# A nanobody against an endonuclease/exonuclease/phosphatase family protein

Target, from Pseudomonadota: MILPRLQVLTVNTHKGFNPFNRRFILPELREAVRSVGADLVFLQEVLGSHSLHAARLPSWPPAPQYEYLADSMWPQFAYGRNAVYPEGHHGNAVLSKHPILAHRNLDVSVAGNEERGLLHAVIDIGRPLHAVCVHLGLREAQRQRQLQLLCELVAGLPEREPVVVAGDFNDWRQRADRLLAGCGLREVFVGAQGRR

Starting nanobody, numbered sequentially along the chain: EVQLVESGGGLVQAGGSLRLSCAASGSTVDSIGTGWYRQAPGKQRVVVASINNDDNIYYSNSVKGRFTISRDNAKNTVYLQMNSLKPEDTAVYYCWLYTLFDGFYWGQGTQVTVSS

This is the structural model for those sequences.
């Protein structure tokens, strides 16, 4: 069966801040995401809460960032809480124009490194589609372990159900391809600019 | 293996209520979601409501505010409370359970008929 056309967008939100000037830009980001209007949006580094920012920033929304970004345009969302601290928590999210039937967050944290999860959502697009949102670690050994866990997740899924993996692979040296090929994943944007 | 058995369907007047039950037997430890689909005559199954392991709930727009999904983990049972029923709600209602390794398990279906 040929899959329907599905537009996906992936965004590392940097907790709502511009990574270069540290300005809070979540409202501008929401408008940019809305302008694309993708069927699925894969978000990394979204805050569920942050009490200090909420107290200090007048434009801080009263809802979690993934709900603020979903607004009225994406009626379905899933959140994978990866890091928890006294001020709040953050993780990955998937926004969907289609029903989310199930989701879970697989803990792929490596001791001594940042807390990370694989957010797995089962989405009804007329048949089940598996959306996996990733935010891999900054160290090569951490990424290799996390890629192994990703492949184990994919290998355990029903064979005839399509899978889309998207997110921030932090694979600047492009060393992930061997492991991904070994578990049957194919990079969609192959070429000089291709990435997942 | 998982088996799902629905109950609680039947004939009801418009404006009335029904409560569907879906009992699961077998191992459900790898379940990551459960819910209800319905299929009207000559149409495809569509999602009515779902609930995941974290108790996040979805309702289709056509039932939101009228239907309530809930579950009792001790009894391995999921419920659909259907209030303010309309003739458009007439369908066979299927419960489903989505598991990590085996995908969907479906119940046999229970008929709900809403007369005007």
């Amino acid at each position: 069966m040929i899959l329907p056309r599905l537009q996906v967008l992936t965004v590392n939100t940097h907790k709502g801040f511009n990574p270069f000037n540290r300005r809070f830009i979540l409202p501008e980001l929401r408008e940019a995401v809305r302008s694309v209007g993708a069927d699925l949006v894969f978000l990394q580094e979204v805050l569920g809460s942050h009490s200090l920012h909420a107290a200090r920033l007048p434009s801080w929304p009263p809802a979690p960032q993934y709900e603020y970004l979903a607004d009225s345009m994406w009626p379905q969302f899933a959140y994978g809480r990866n890091a928890v601290y006294p001020e709040g928590h953050h993780g990955n999210a998937v926004l969907s124009k289609h029903p989310i039937l199930a989701h879970r967050n697989l803990d792929v944290s490596v001791a001594g490194n940042e807390e990370r999860g694989l957010l797995h959502a089962v989405i009804d697009i007329g048949r089940p589609l598996h959306a996996v949102c990733v935010h891999l670690g900054l160290r090569e050994a951490q990424r290799q372990r996390q890629l192994q866990l990703l492949c184990e997740l994919v290998a355990g899924l029903p064979e005839r159900e399509p899978v889309v993996v998207a997110g921030d692979f932090n694979d600047w040296r492009q060393r992930a391809d061997r492991l991904l090929a070994g578990c049957g994943l194919r990079e969609v944007f192959v070429g000089a600019q291709g990435r997942r | 293996e998982v088996q799902l058995v629905e109950s609680g369907g039947g004939l009801v007047q418009a404006g009335g209520s029904l409560r569907l039950s879906c009992a699961a037997s077998g191992s459900t430890v790898d379940s990551i979601g459960t819910g209800w689909y319905r299929q009207a005559p000559g149409k495809q199954r569509v999602v009515v409501a779902s609930i995941n392991n974290d108790d996040n709930i979805y309702y289709s727009n056509s039932v939101k505010g009228r239907f309530t999904i809930s579950r009792d983990n001790a009894k391995n049972t999921v419920y659909l409370q259907m209030n303010s029923l309309k003739p458009e709600d007439t369908a066979v209602y299927y419960c489903w359970l989505y598991t990590l390794f085996d995908g969907f398990y479906w119940g046999q279906g229970t008929q709900v008929t809403v007369s005007s």

All structures and effects on binding are computed estimates that have not been tested by experiment.

## CDR2 and CDR3 along the target's strands

Trial 1 is N52A, in CDR2. Predicted binding by this variant trails that of the starting design. N52 hydrogen-bonds to target H103, which the methyl group of alanine cannot do, and the variant has no reliably modeled position on the target. This suggests that the starting arrangement depends on that polar link.

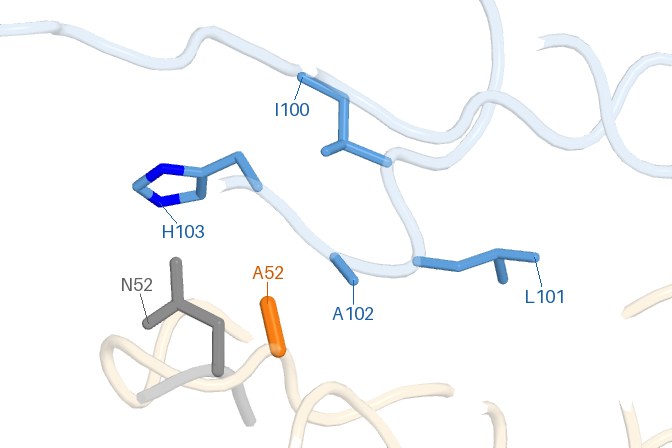
N52A is shown beside target L101, A102 and H103, with the old side chain gray, the new one orange and the target's residues blue. Only one of the repeated predictions is pictured each time, with dashes for its possible hydrogen bonds; the text follows the consensus of the predictions, so the two can differ.

Trial 2 is Y98M, in CDR3. According to the prediction, it makes the binder worse at holding the target. Y98 lies against target V122, H130 and E161 and hydrogen-bonds to the latter two. Methionine is hydrophobic but has neither ring nor hydroxyl, which may be why no dependable complex emerges. The starting design remains the running best.

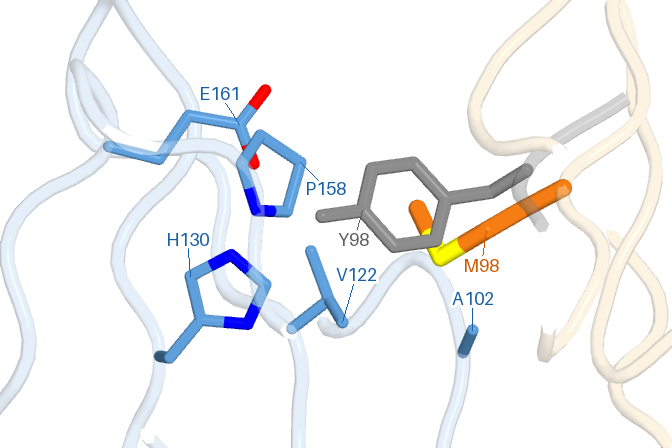
Y98M is laid onto the earlier pose, near target V122, H130 and E161.

## CDR1 and position 104 of CDR3

Trial 3 is D30R+G33A+F104R. Introduced into the binder, these mutations give a greatly improved predicted affinity. In CDR1, residue 30 makes no lasting contact before or after, while A33 rests on target L101, which glycine only grazed. F104 lay against target L101 and P128. The arginine replacing it forms a salt bridge with target D124 and a hydrogen bond to the backbone of G126, both well suited to its positively charged tip.

The binder also shifts. Framework Y37 meets target D124, Y98 reaches target L101, and framework V47 leaves both. The hydrogen bond to target H103 passes from binder N52 to D54. The salt bridge is a plausible source of the gain, but no mutation is tested alone. All three are carried into the new running best.

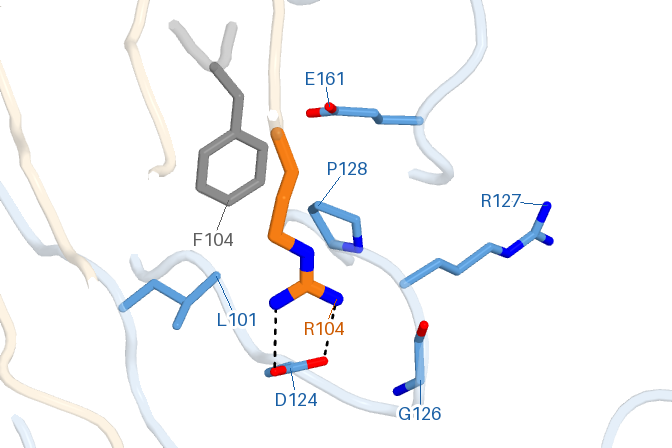
F104R is shown with target L101, D124, G126 and P128.

## The tyrosines and their neighbors

Trial 4 is Y58L+Y98F+G103L. Predicted binding by this variant falls far behind that of the running best. Y58, in CDR2, lies against target Q76 and P99. Y98 now covers target L101, V122 and P128 and hydrogen-bonds to E161, which binder G103 in CDR3 just brushes. The variant cannot be placed with confidence. It loses a flat ring at 58, a hydroxyl at 98 and glycine's flexibility at 103, and any of these could matter.

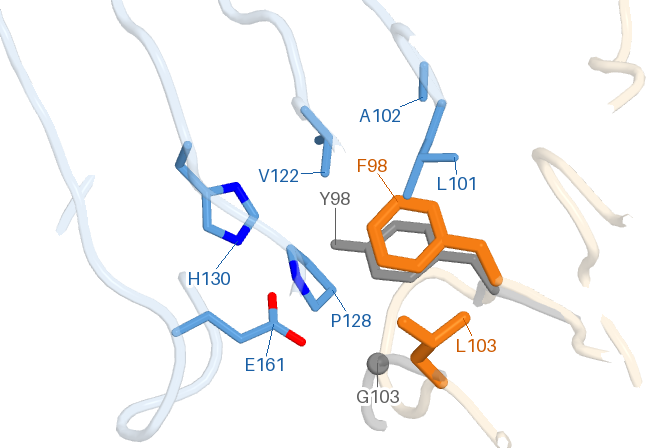
Y98F and G103L are laid onto the earlier pose, near target L101, V122, P128 and E161.

Trial 5 is N52Y+Y98F+G103R. According to the prediction, the set makes the binder much worse at holding the target. Since the shift, N52 touches target L101 and hydrogen-bonds to the backbone of I100, where tyrosine may be too large. The hydroxyl at 98 is again missing. Arginine at 103 could in principle pair with target E161, but the model gives no trustworthy arrangement in which to see this.

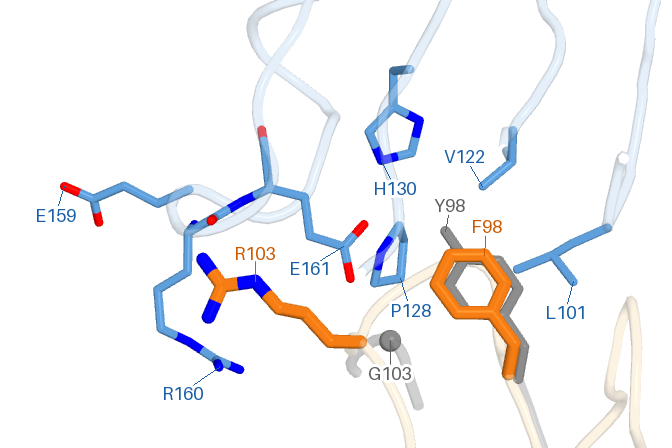
Y98F and G103R are superimposed on the earlier pose, with target V122, P128 and E161.

Trial 6 is D54S+Y58G. Together these CDR2 mutations give a severely compromised predicted affinity, and the binder's placement becomes uncertain. Serine is shorter than D54 and may not reach its hydrogen-bond partner, target H103. Glycine removes the whole ring that covered target Q76 and P99. Aromatic rings pack well against proline, so this may be a costly loss, though the two mutations are not separated.

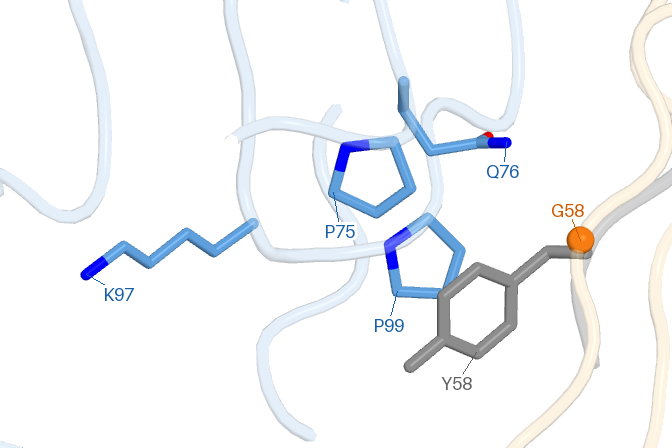
Y58G is shown next to target Q76 and P99.

Trial 7 is Y58W. Predicted binding by the tryptophan variant is weaker than that of the running best. The larger ring keeps the contacts with target Q76 and P99 and adds a hydrogen bond to the backbone of K97, but binder I32 loses touch with target A102. Accommodating tryptophan may disturb the fit elsewhere by more than the new bond repays.

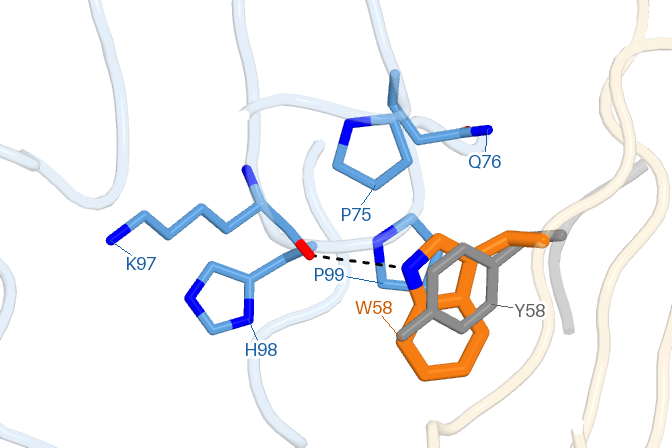
Y58W is shown with target Q76, K97 and P99.

## Around target L101 and along CDR3

Trial 8 is N52Y+N53Y+W96M. The prediction has this binder holding the target far less well, with no well-defined complex. N52 bonds to the backbone of target I100 and touches L101, N53 rests on target A102, and W96 in CDR3 also lies against L101. Adjacent tyrosines could crowd CDR2 off the strand, while methionine offers L101 less surface than tryptophan does.

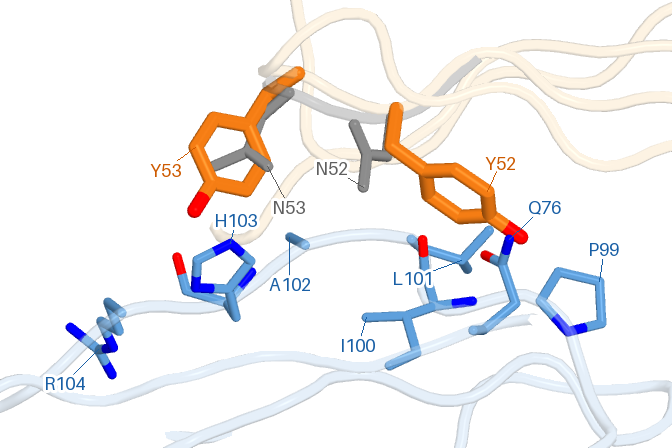
N52Y and N53Y are laid onto the earlier pose, beside target I100, L101 and A102.

Trial 9 is L100Y+G103N. Introduced into CDR3, the pair gives a sharply reduced predicted affinity and no reliable placement. Binder L100 and G103 make only glancing contact with target P158 and E161, respectively, so lost contacts explain little. Added bulk or a change in the loop's shape may be responsible.

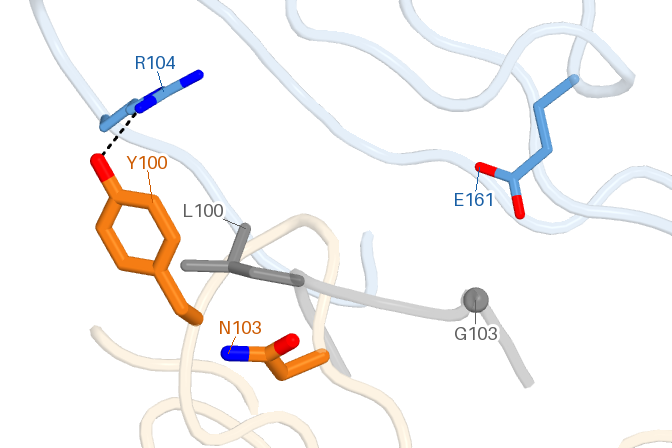
L100Y and G103N are shown near target R104 and E161.

Trial 10 is S50V+D102E+R104T. Binding by this variant is predicted to lag far behind that of the running best, and its position on the target is unresolved. S50, in CDR2, only skims target P99, and D102, in CDR3, has no regular partner. The clearest chemical loss is at binder position 104, where short, neutral threonine cannot form the salt bridge with target D124 and is unlikely to reach G126. The other mutations may also contribute.

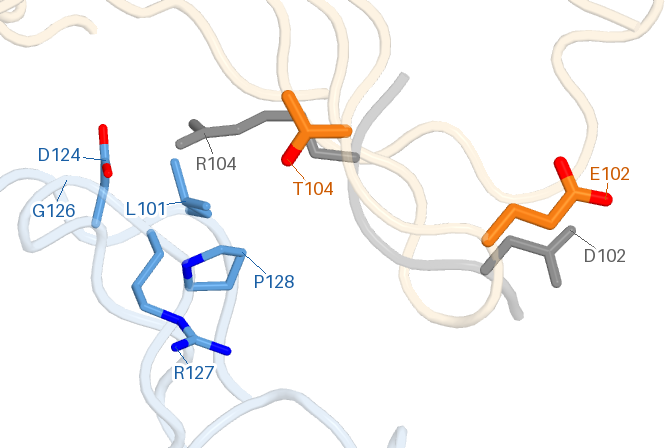
R104T and D102E are shown with target D124, G126 and P128.

Trial 11 is I32V+I57R+L100F. According to the prediction, these mutations loosen the binder's hold on the target. F100 spreads across target A102, H103, R104, H120 and V122, where leucine hardly engaged the target at all. R57, in CDR2, turns a faint contact with target Q76 into a backbone hydrogen bond, and binder D54 settles against target H103. Against these gains, the shorter V32 loses target A102. The contacts do not readily explain the decline, and a broader interface is not necessarily a better one.

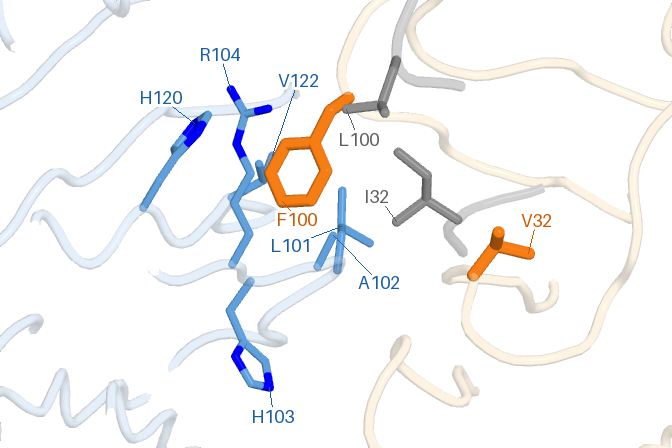
L100F and I32V are shown with target A102, H103, R104, H120 and V122.

Trial 12 is D54F+W96F+Y98L. The combination gives a heavily compromised computed affinity, and no convincing complex forms. F54 cannot hydrogen-bond to target H103, F96 presents a smaller ring to target L101, and L98 lacks both the ring that covered the hydrophobic patch and the hydroxyl that reached target E161. The losses may compound one another. The trial 3 design is still the running best.

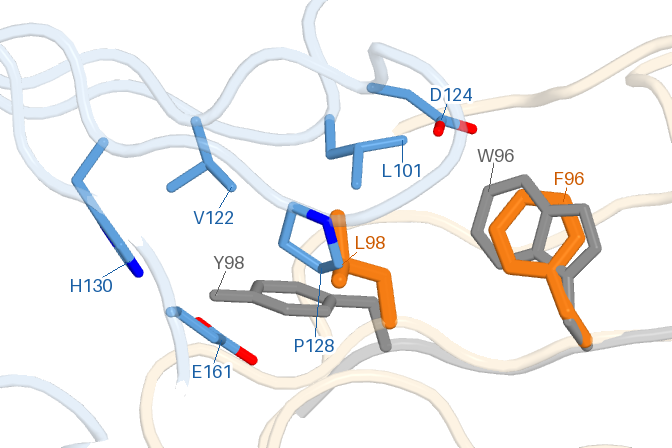
Y98L and W96F are laid onto the earlier pose, near target L101, V122, P128 and E161.

## CDR2 beside target residues 99 to 103

Trial 13 is T34V+N53S. Predicted binding by this variant surpasses that of the running best. Residue 34, in CDR1, has no lasting target contact as either threonine or valine. N53 rested on target A102, whereas S53 makes a backbone-to-backbone hydrogen bond with target L101. Binder Y37 gains contact with target G126, and binder I32 leaves target A102. The smaller serine may let the main chains approach each other, although V34 could help indirectly. Both mutations join the running best.

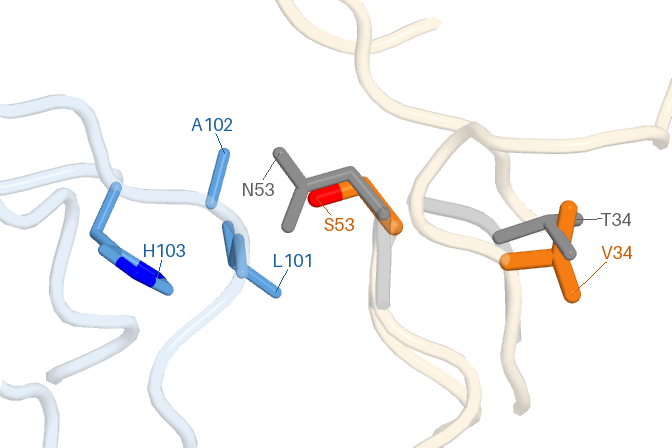
N53S and T34V are shown beside target L101, A102 and H103.

Trial 14 is S50L+Y58L. According to the prediction, the pair makes the binder far worse at holding the target, leaving its placement in doubt. Leucine adds bulk where S50 lightly touched target P99, and removes the flat ring that Y58 laid against target P99 and Q76. Hydrophobicity alone does not seem sufficient around this proline, where shape probably matters too.

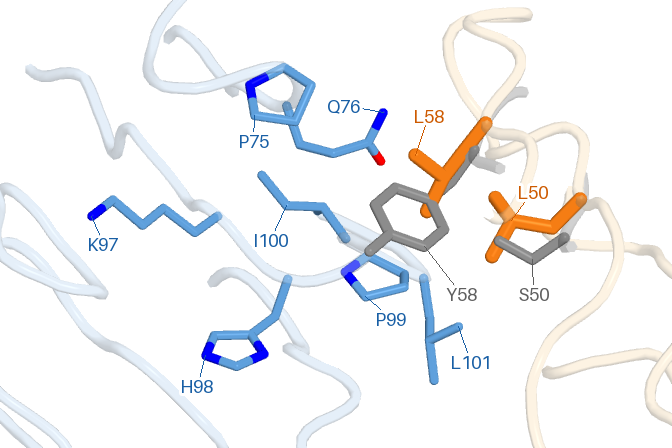
Y58L and S50L are shown around target Q76 and P99.

Trial 15 is N52A again. Introduced into the present binder, it gives an improved predicted affinity. A52 keeps the contact with target L101 but gives up the hydrogen bond to the backbone of I100. Binder D54 loses its bond to target H103, while the bond from binder R104 to the backbone of target G126 is recovered.

The reversal from trial 1 probably reflects the changed surroundings. There, N52 bonded to target H103. Here it sits against L101, where a small nonpolar group is a natural fit, and S53 already secures the loop through its backbone. N52A is carried forward.

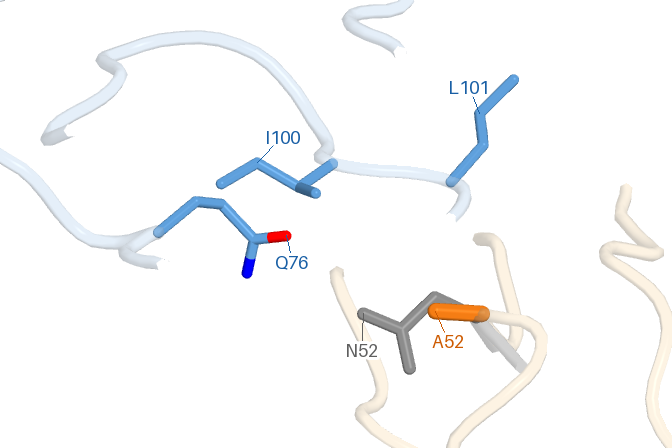
N52A is shown next to target I100 and L101.

## CDR3 and the edges of the interface

Trial 16 is Y98F+R104N. Predicted binding by this variant is far weaker than that of the running best, with no dependable bound arrangement. F98 retains a ring suited to target L101, V122 and P128 but cannot hydrogen-bond to E161. N104 lacks the charge for the salt bridge with target D124 and probably the reach for G126. CDR3 thus loses its links to both acidic residues, and their separate costs are unknown.

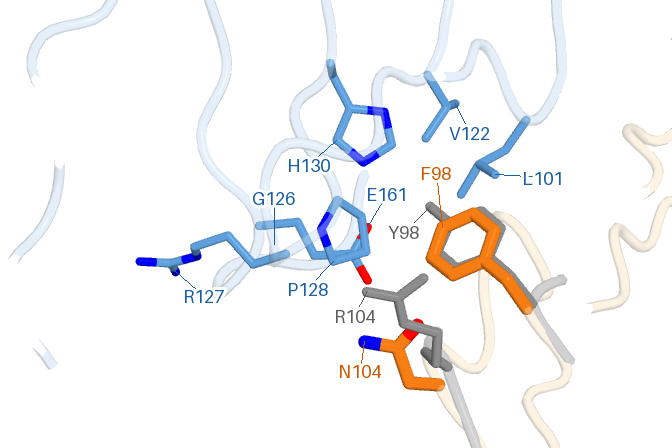
Y98F and R104N are laid onto the earlier pose, near target V122, G126, P128 and E161.

Trial 17 is S31G+D55G+D102S. According to the prediction, the set leaves the binder about as good at holding the target as before. These positions, one in each CDR, make no persistent target contact before or after, which probably explains their tolerance of smaller side chains. The mutations are not kept.

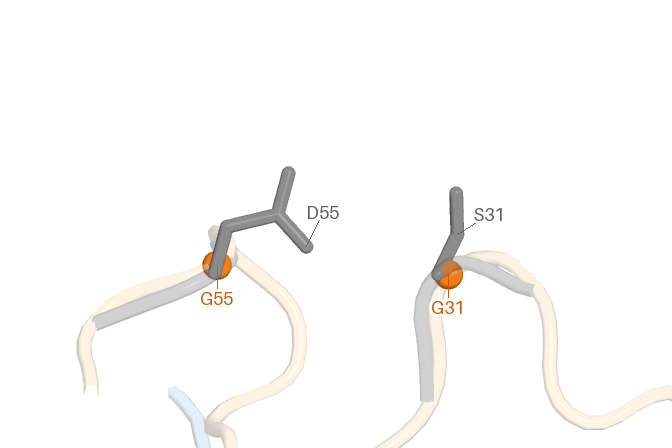
S31G and D55G are shown, with no target residue close enough to draw.

Trial 18 is N56S+Y58W+L100F. These mutations give a greatly diminished predicted affinity. In CDR2, S56 drops the faint contact that N56 had with target Q76, and W58 stays against target Q76 and P99. Binder L100 now rests on target R104 and H120, and F100 extends that contact to A102, H103 and V122. Meanwhile, binder R104 loses its hydrogen bond to the backbone of target G126. As in trials 7 and 11, larger rings accompany a decline, perhaps because they displace the binder from a better fit.

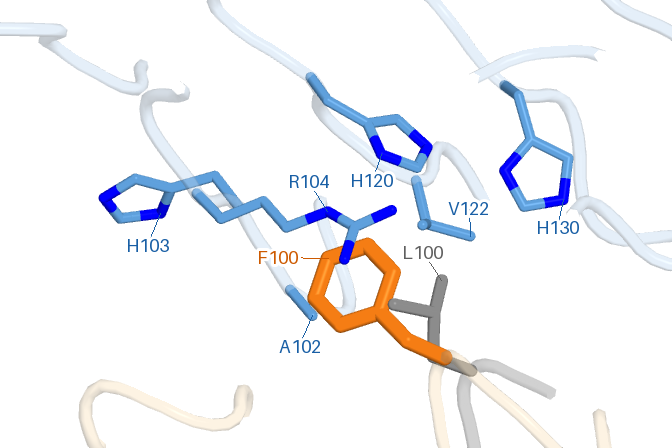
L100F is shown with target A102, H103, R104, H120 and V122.

## What the target wants

The best design overall comes from trial 15. It carries D30R+G33A+T34V+N52A+N53S+F104R and is predicted to bind far better than the starting nanobody, with a confidently modeled interface.

Final sequence: EVQLVESGGGLVQAGGSLRLSCAASGSTVRSIAVGWYRQAPGKQRVVVASIASDDNIYYSNSVKGRFTISRDNAKNTVYLQMNSLKPEDTAVYYCWLYTLFDGRYWGQGTQVTVSS

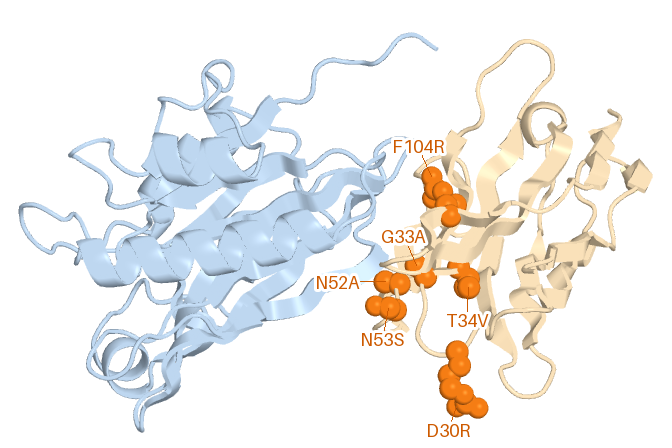
The final complex has the target in pale blue and the binder in pale orange, with side chains that differ from the start as orange spheres.

The predictions favor a close nonpolar fit around target L101, supplied by small side chains at binder 33 and 52 and the rings of W96 and Y98. Serine at 53 goes with a backbone hydrogen bond to that same leucine. Alanine at 52 is favored only in the later setting, so its value depends on the rest of the design.

Around this center, the favored binder meets the target's acidic residues with polar groups. Arginine at 104 pairs with target D124 and bonds to the backbone of G126, and framework Y37 also hydrogen-bonds to D124. Tyrosine at 98 covers target V122 and P128 while bonding to E161. Elsewhere, tyrosine at 58 suits target Q76 and P99, leucine at 100 suits target R104 and H120, and framework Q44 touches target M1. Binder positions 31, 55 and 102 appear tolerant of smaller residues.

The predictions argue against replacing Y58 or Y98, since every variant that does so fares worse, including the single mutations Y58W and Y98M. Variants that remove the binder's R104 or add bulk at 50, 52, 53, 100 or 103 also fare worse, though always with other mutations present. Overall, the models favor a snug fit at target L101 and well-matched polar partners over simply covering more surface.